The target is a CarD family transcriptional regulator from Selenomonas. Its binding site spans a helical face and a neighbouring patch of strands and loops.

Target sequence: MQIGDKVFYPMHGAGVISAVESCEVLGENKEYFVLKMPLGSMKVMIPTDNVENLGLRDIISKEDVEDIQAVLRDKPERVMGSWNKRFHAILERMKKGDILDVAAVARNLSLQDRRRKISSGERRLMDLARQMLVSELVYACDKTPEEVEQWIEDQLDRKSA

Starting minibinder, 67 residues: QLSDSEIFRKMEKLVREKLKEVEDEDVKQELEFILFALKRYGKQEITEDMVEEFKKELEKFGLYVEV

Here is the predicted structure of the unmutated complex.
């Protein structure tokens, strides 16, 4: 990994390594990657010796966007159960960083919200899934967040055959 | 004076304690998400920006970190 690399950080979204900084912590010098996210001002500092434990990966290819399109256009899945069961199932599905799972969660909750207002907890999960999906597509497609959001809406408007 | 890491840990504790007494389902769901977010961001270097962002979130629920 080096400055300028675009990476996906599961449960945080896609960002760019903007710097490598050295900080003294408890008398020891440690190096950090500074990850800058496109959808916010918050910087994330990741110890260079802990990168593999956090599941960081490269941005998907342009060909992989076709798979995302297919997921977004597919029929939503019903997630049944109590809030606690749904909350944990959704988080478990997203935490591995597979963008197709993130897209499926975003699809399910967005389509559910159109039919019937979702709970405030579900809205938090929907916003997280959409933020992760949008941020990766910004880099994969070289588009603005607004263009990506519109593209996602266009896919969700397609009825499953 | 508390470090950013100590403040962050106190915020997690405050949310956990609040969850024990909250009965409103919408508030409970929001606090459960905030607790998840605190745990997730806590796996990396805790910054002043993180502390400020989460302080704002907690204040919406009447939770304040004392220094």
């Amino acid at each position: 990994m080096q400055i300028g690399d675009k990476v996906f950080y599961p449960m945080h979204g896609a960002g760019v390594i903007s710097a490598v900084e050295s900080c003294e912590v408890l008398g020891e010098n440690k190096e950090y990657f500074v990850l800058k996210m496109p959808l916010g001002s918050m910087k994330v500092m990741i110890p260079t010796d802990n990168v593999e434990n956090l599941g960081l990966r490269d941005i998907i290819s342009k060909e992989d966007v076709e798979d995302i399109q297919a997921v977004l256009r597919d029929k939503p899945e019903r997630v049944m159960g109590s809030w606690n069961k749904r909350f944990h199932a959704i988080l478990e599905r997203m935490k591995k960083g597979d963008i197709l799972d993130v897209a499926a969660v975003a699809r399910n909750l967005s389509l559910q919200d159109r039919r019937r207002k979702i709970s405030s907890g579900e809205r938090r999960l929907m916003d997280l899934a959409r933020q992760m999906l949008v941020s990766e597509l910004v880099y994969a497609c070289d588009k603005t967040p607004e263009e990506v959001e519109q593209w996602i809406e266009d896919q969700l408007d397609r009825k499953s055959a | 004076q508390l470090s950013d890491s100590e403040i962050f840990r106190k915020m997690e504790k405050l949310v956990r304690e609040k969850l024990k007494e909250v009965e409103d389902e919408d508030v409970k769901q929001e606090l459960e998400f905030i607790l998840f977010a605190l745990k997730r961001y806590g796996k990396q270097e805790i910054t002043e920006d993180m502390v400020e962002e989460f302080k704002k979130e907690l204040e919406k629920f009447g939770l304040y970190v004392e220094v």

At the centre of the site are the target's nonpolar M11, F87, L91, L125 and L128, with W83, S119, S120 and R124 alongside. The binder's second helix lies across this face, while the following loop and third helix reach target Y9, Y32, M42 and M45. All structures and binding effects here are predicted by computation; none is measured. Each trial alters the binder, starting from the best design so far, called the baseline.

Trial 1, E53K, scores about level with the baseline. Both side chains rest against target M42 from the third helix, and lysine adds a hydrogen bond to target S41. The position appears to tolerate either charge. The change is not kept.

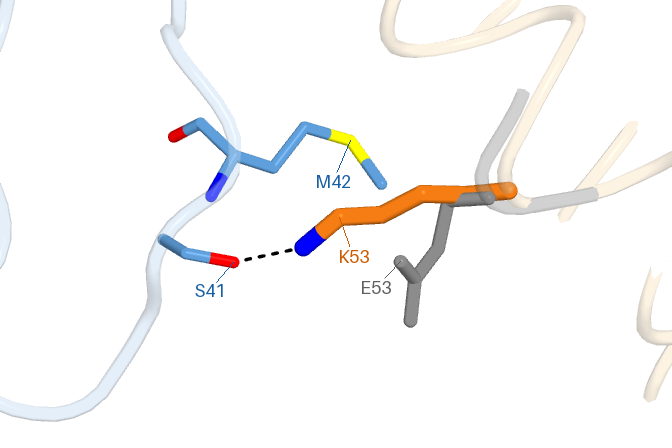
Binder E53K beside target S41 and M42, with the old side chain in gray, the new one in orange and target residues in blue. In every panel, a dashed line is a polar contact in that particular model; the text goes by what most predictions agree on, which may be fewer bonds.

Trial 2, Q44I+E45Y+T47W+M50F, comes out far behind in the prediction. In the baseline, loop residues Q44 and E45 hydrogen-bond to target Y9 and Y32, while binder T47 and M50 lean on target M45 and M42. The variant has no reliable placement, so lost polar contacts cannot be separated from added bulk.

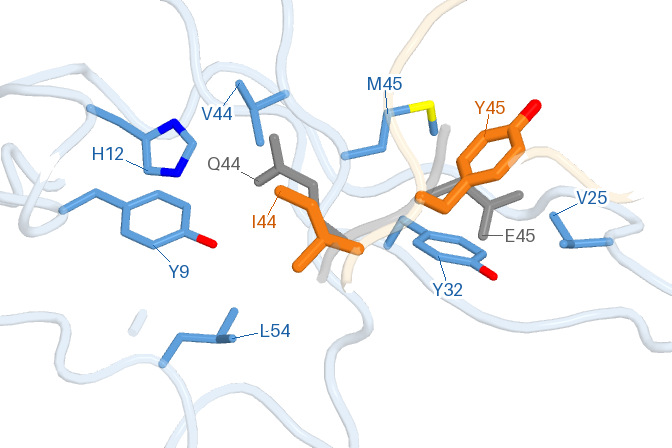
Binder Q44I and E45Y near target Y9, Y32, V44 and M45.

Trial 3 takes E45Y alone and roughly ties with the baseline. Tyrosine gives up hydrogen bonds to target Y32 and the M45 backbone but extends its contact to target C23 and V25. The trade seems even, and this change alone does not account for trial 2. E45 stays.

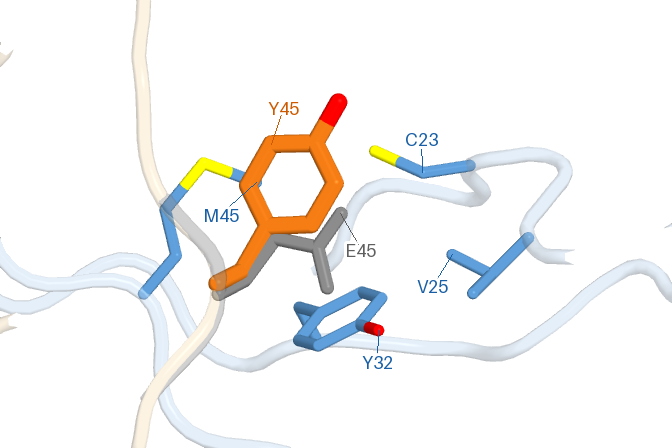
Binder E45Y with target C23, V25, Y32 and M45.

In trial 4, M50E scores far below the baseline. The original methionine, in the third helix, meets target M42; with glutamate, no dependable complex is modelled. A charge is probably costly in this nonpolar contact.

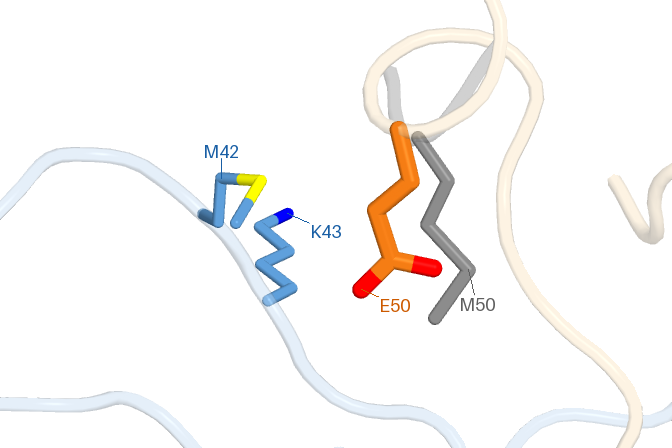
Binder M50E next to target M42 and K43.

Trial 5 is Y41R, which falls far behind in the prediction. The tyrosine, late in the second helix, lies against target H12 and M42. The arginine variant cannot be placed with confidence, suggesting that a flexible, charged chain is a poor substitute for the ring.

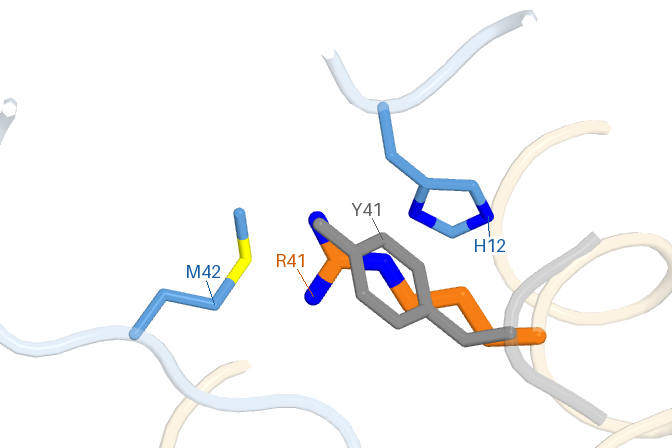
Binder Y41R with target H12 and M42.

With F36T, trial 6 scores far below the baseline. Binder F36 reaches from the second helix to target M11 and L91. Threonine is short, polar and less suited to helices, any of which could explain why the binding position becomes uncertain.

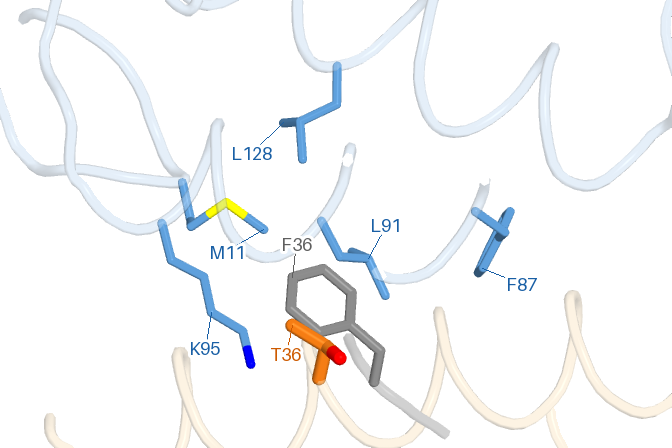
Binder F36T among target M11, F87, L91 and L128.

Trial 7, F33M, comes out far behind. Binder F33, a helical turn before F36, sits against target R124, L125 and L128. Methionine preserves the nonpolar character yet yields no convincing complex, so the broad, rigid ring probably matters.

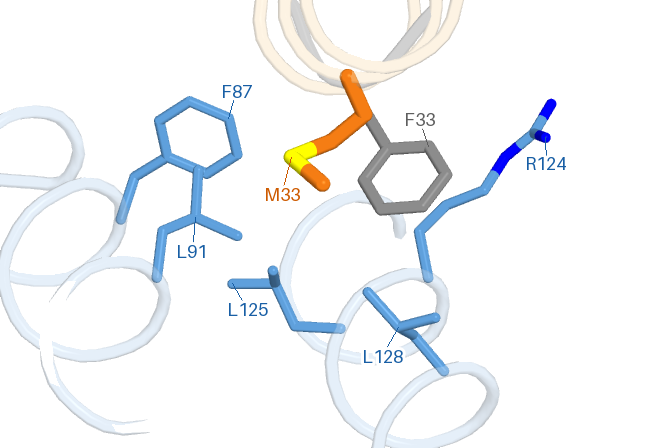
Binder F33M, overlaid on the earlier design's pose, near target R124, L125 and L128.

Trial 8 combines S5K+F36Y+R40Y+Y41F and scores far below the baseline. Binder S5, in the first helix, has no consistent target contact. The other three surround target M11 and H12, with R40 also hydrogen-bonding to the backbone of target P10. The variant's placement is unresolved, and no single change can be blamed.

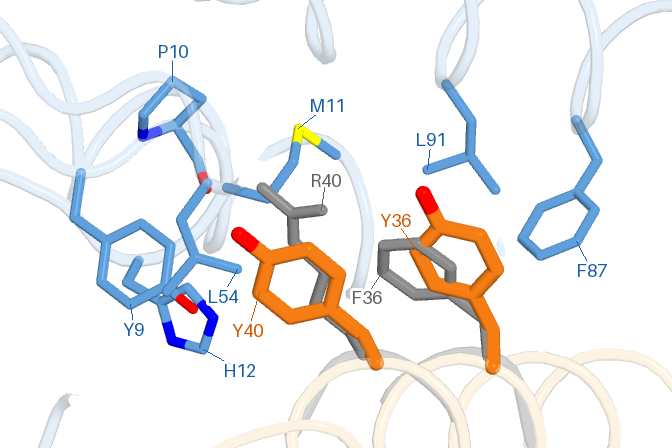
Binder R40Y and F36Y, superposed on the earlier pose, with target P10, M11, H12 and L91.

F36V, in trial 9, lands far behind in the prediction. Valine is nonpolar, but like threonine it leaves the complex poorly defined. Both are short and branch near the backbone, so they likely fail to reach target M11 and L91 as phenylalanine does.

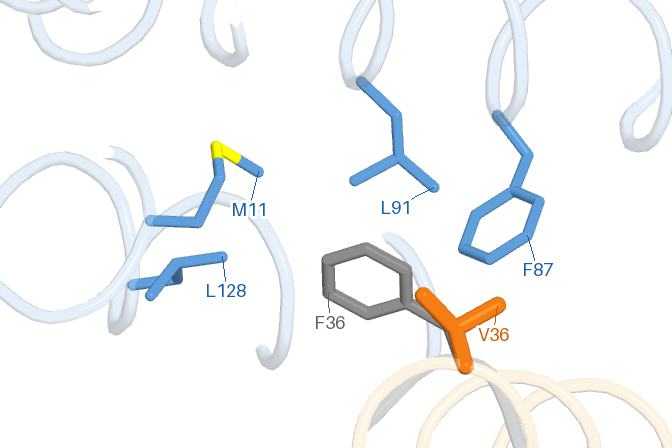
Binder F36V, overlaid on the earlier pose, facing target M11, F87 and L91.

Trial 10, D26H+F36L+Q44I+E45V, scores far below the baseline. It replaces binder D26, which only grazes target S120, removes the ring at position 36, and strips the loop side chains that hydrogen-bond to target Y9 and Y32. No trustworthy arrangement emerges, and the individual costs are unknown.

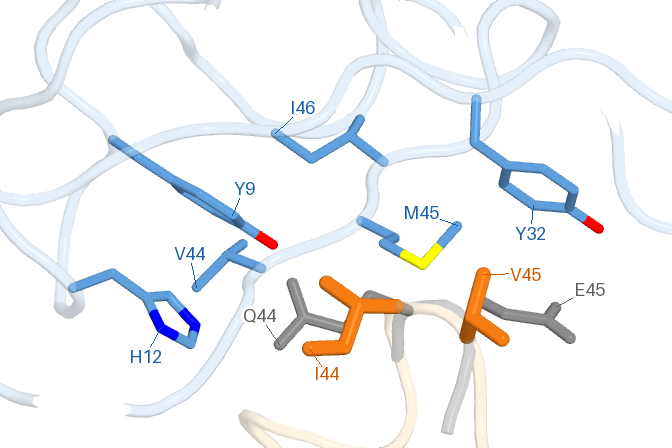
Binder Q44I and E45V beside target Y9, Y32, V44 and M45.

Trial 11, E32D, comes out far ahead in the prediction. Aspartate keeps the charge and the hydrogen bond to target W83, and now also contacts target F87. Nearby, binder K28 gains a hydrogen bond to target N84 and binder E30 settles against target R124. A side chain one carbon shorter may let the second helix seat more closely. E32D enters the baseline.

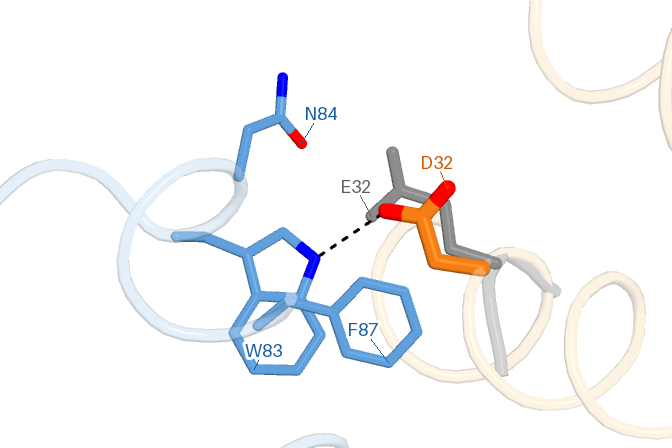
Binder E32D with target W83, N84 and F87.

In trial 12, R40Y scores far below the new baseline. Here the arginine hydrogen-bonds to the backbone of target M11 and lies against M11 and H12. Tyrosine touches target M11 and K95 but loses that bond and the H12 contact. Binder K28, F36 and Y41 also lose contacts with target N84, L128 and M42 respectively, which hints at a wider shift in this background.

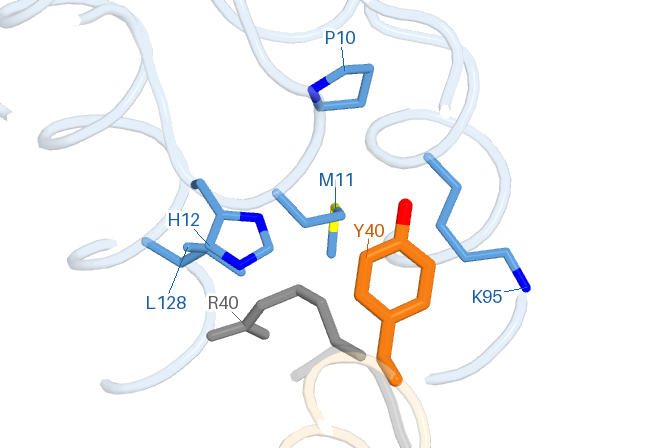
Binder R40Y near target P10, M11, H12 and K95.

Trial 13 makes Q29M+E30R+F36S+E57R and finishes far behind. Binder E30 and E57 both form salt bridges with target R124, so arginines would put like charges there. The F36 ring and the hydrogen-bonding amide of binder Q29 go too. Any of these could contribute, and the modelled complex is too uncertain to tell.

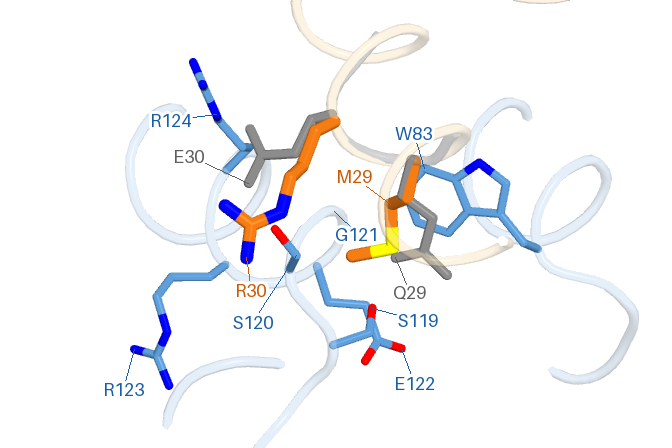
Binder Q29M and E30R, laid onto the earlier pose, with target W83, S119, S120 and R124.

Trial 14, Q29E, scores far below the baseline. Early in the second helix, glutamate retains the contact with target W83 and the hydrogen bonds to target S119 and the G121 backbone, but no longer nestles against G121. Binder D26, K28 and E30 each lose a contact, although F33 and F36 gain target F87. These shifts hardly explain so large a drop; partly burying a new charge may be the cost.

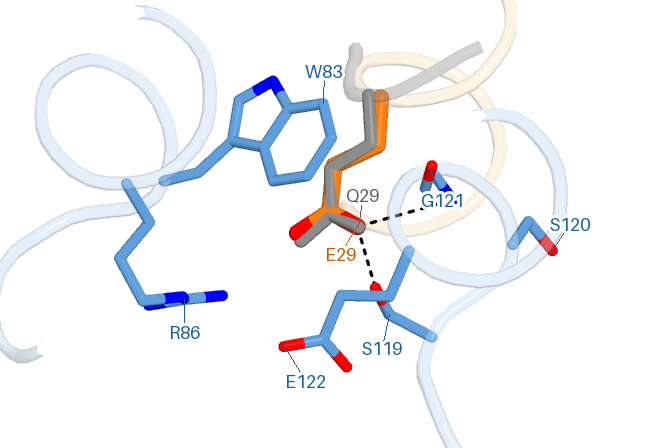
Binder Q29E beside target W83, S119 and G121.

With D26E+Q29A+E30D+D49L, trial 15 comes out far behind in the prediction. Alanine removes the Q29 amide, the acids facing target S120 and R124 change length, and leucine replaces an aspartate that only brushes target K43. Without a reliable bound structure, the cause stays open.

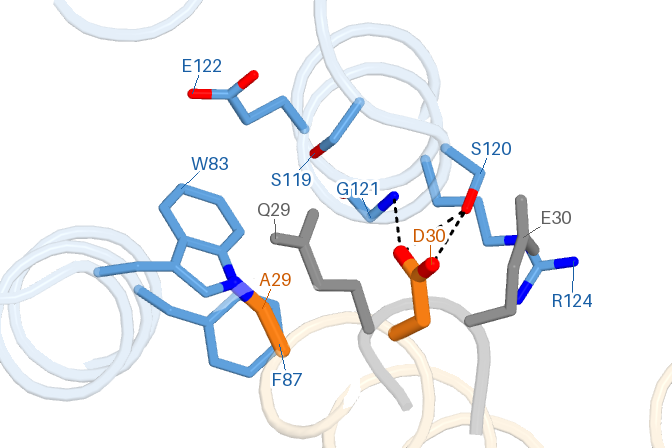
Binder Q29A and E30D near target W83, S119, S120 and R124.

Trial 16, E30S+A37M+R40Y+E53K, scores above the baseline. Binder A37 has no lasting target contact, whereas methionine reaches target M11 and L128. S30 trades the salt bridge with target R124 for a hydrogen bond, Y40 lies against target M11 and K95, and K53 just skims target M42. Binder F33 and F36 gain target F87 and binder I34 gains target R124, while Q29 loses its hold on target G121.

Fuller nonpolar contact at the centre is a plausible reason, but no variant isolates A37M or E30S. R40Y, costly alone, is evidently acceptable in this company. All four changes join E32D in the baseline.

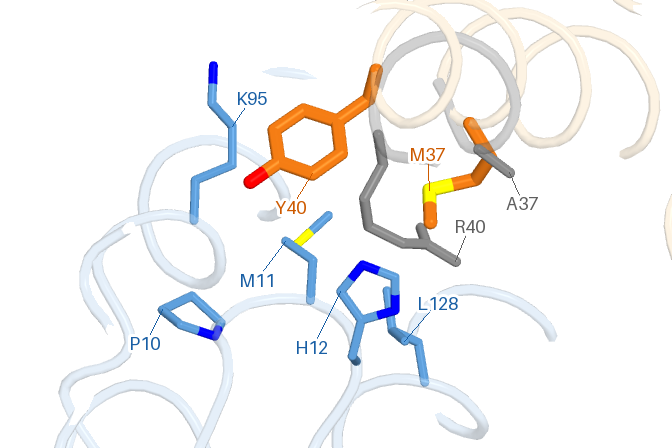
Binder R40Y and A37M with target M11, H12, K95 and L128.

Trial 17 is M50V, and it comes out behind. Valine still touches target M42, but binder D49 loses that contact and binder E45 loses its hydrogen bond to target Y32. The shorter, branched side chain may support the adjoining loop less well.

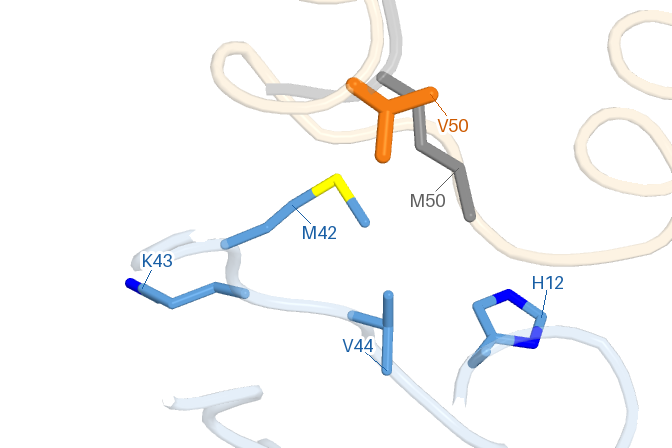
Binder M50V beside target H12, M42 and K43.

In trial 18, M50S scores far below the baseline. Serine scarcely reaches target M42. Binder E45 loses both its bond to target Y32 and its contact with target M45, and binder Y41 loses a bond to the target M11 backbone. Together with valine and glutamate, this suggests that both length and nonpolar character matter at position 50.

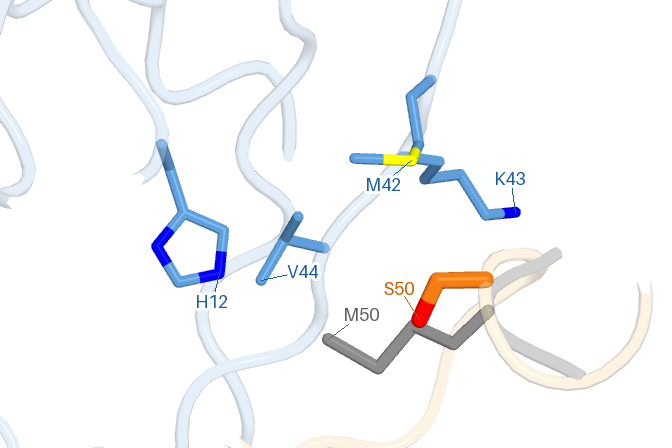
Binder M50S with target H12, M42 and K43.

Trial 19, F36Y, comes out ahead in the prediction. The ring stays against target F87 and L91 and adds target H88, while the new hydroxyl hydrogen-bonds to target K95. Unlike threonine or valine, tyrosine seems to preserve the aromatic fit while reaching a polar partner. The change is kept; its presence in trial 8 shows that a losing combination says little about each member.

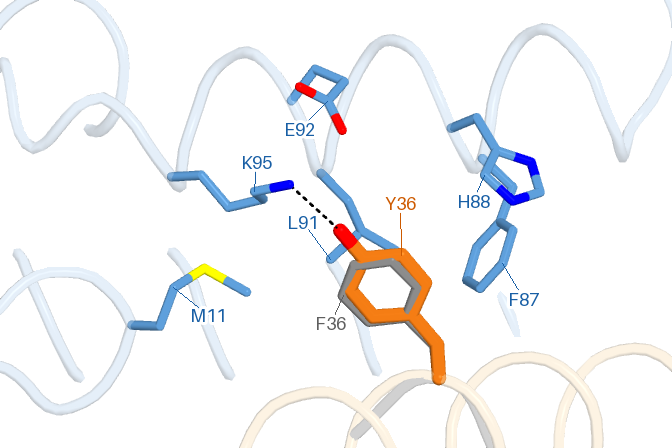
Binder F36Y among target F87, H88, L91 and K95.

The best design overall carries E30S+E32D+F36Y+A37M+R40Y+E53K and is far ahead of the start in the prediction.

Final sequence: QLSDSEIFRKMEKLVREKLKEVEDEDVKQSLDFILYMLKYYGKQEITEDMVEKFKKELEKFGLYVEV

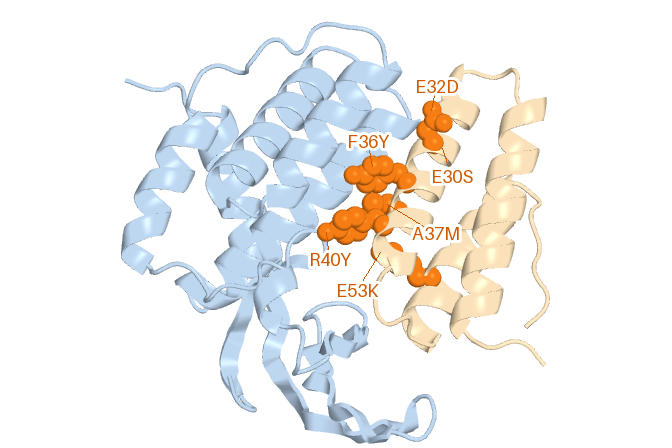
The whole final complex, with the target pale blue, the binder pale orange and side chains that differ from the start as orange spheres.

Against this target, the predictions favor a second helix that presents large nonpolar side chains to target M11, F87, L91, L125 and L128. That means phenylalanine at binder position 33 and an aromatic ring at 36, preferably a tyrosine that reaches target K95, with Y41 beside target H12. Binder M37, Y40 and S30 are supported only as part of a group. Toward target W83 and S119, the predictions prefer a neutral glutamine at binder position 29 and a short aspartate at 32. On the third helix, they favor a long, nonpolar methionine at 50 against target M42, and the best design keeps binder E57 paired with target R124.

Binder positions 45 and 53 show some latitude. The changes to avoid, as modelled, are small side chains at 36 or 50, loss of the ring at 33 or 41, a negative charge at 29 or 50, and R40Y on its own. Positive charges at 30 and 57, facing target R124, are also suspect, though they are tried only alongside other changes.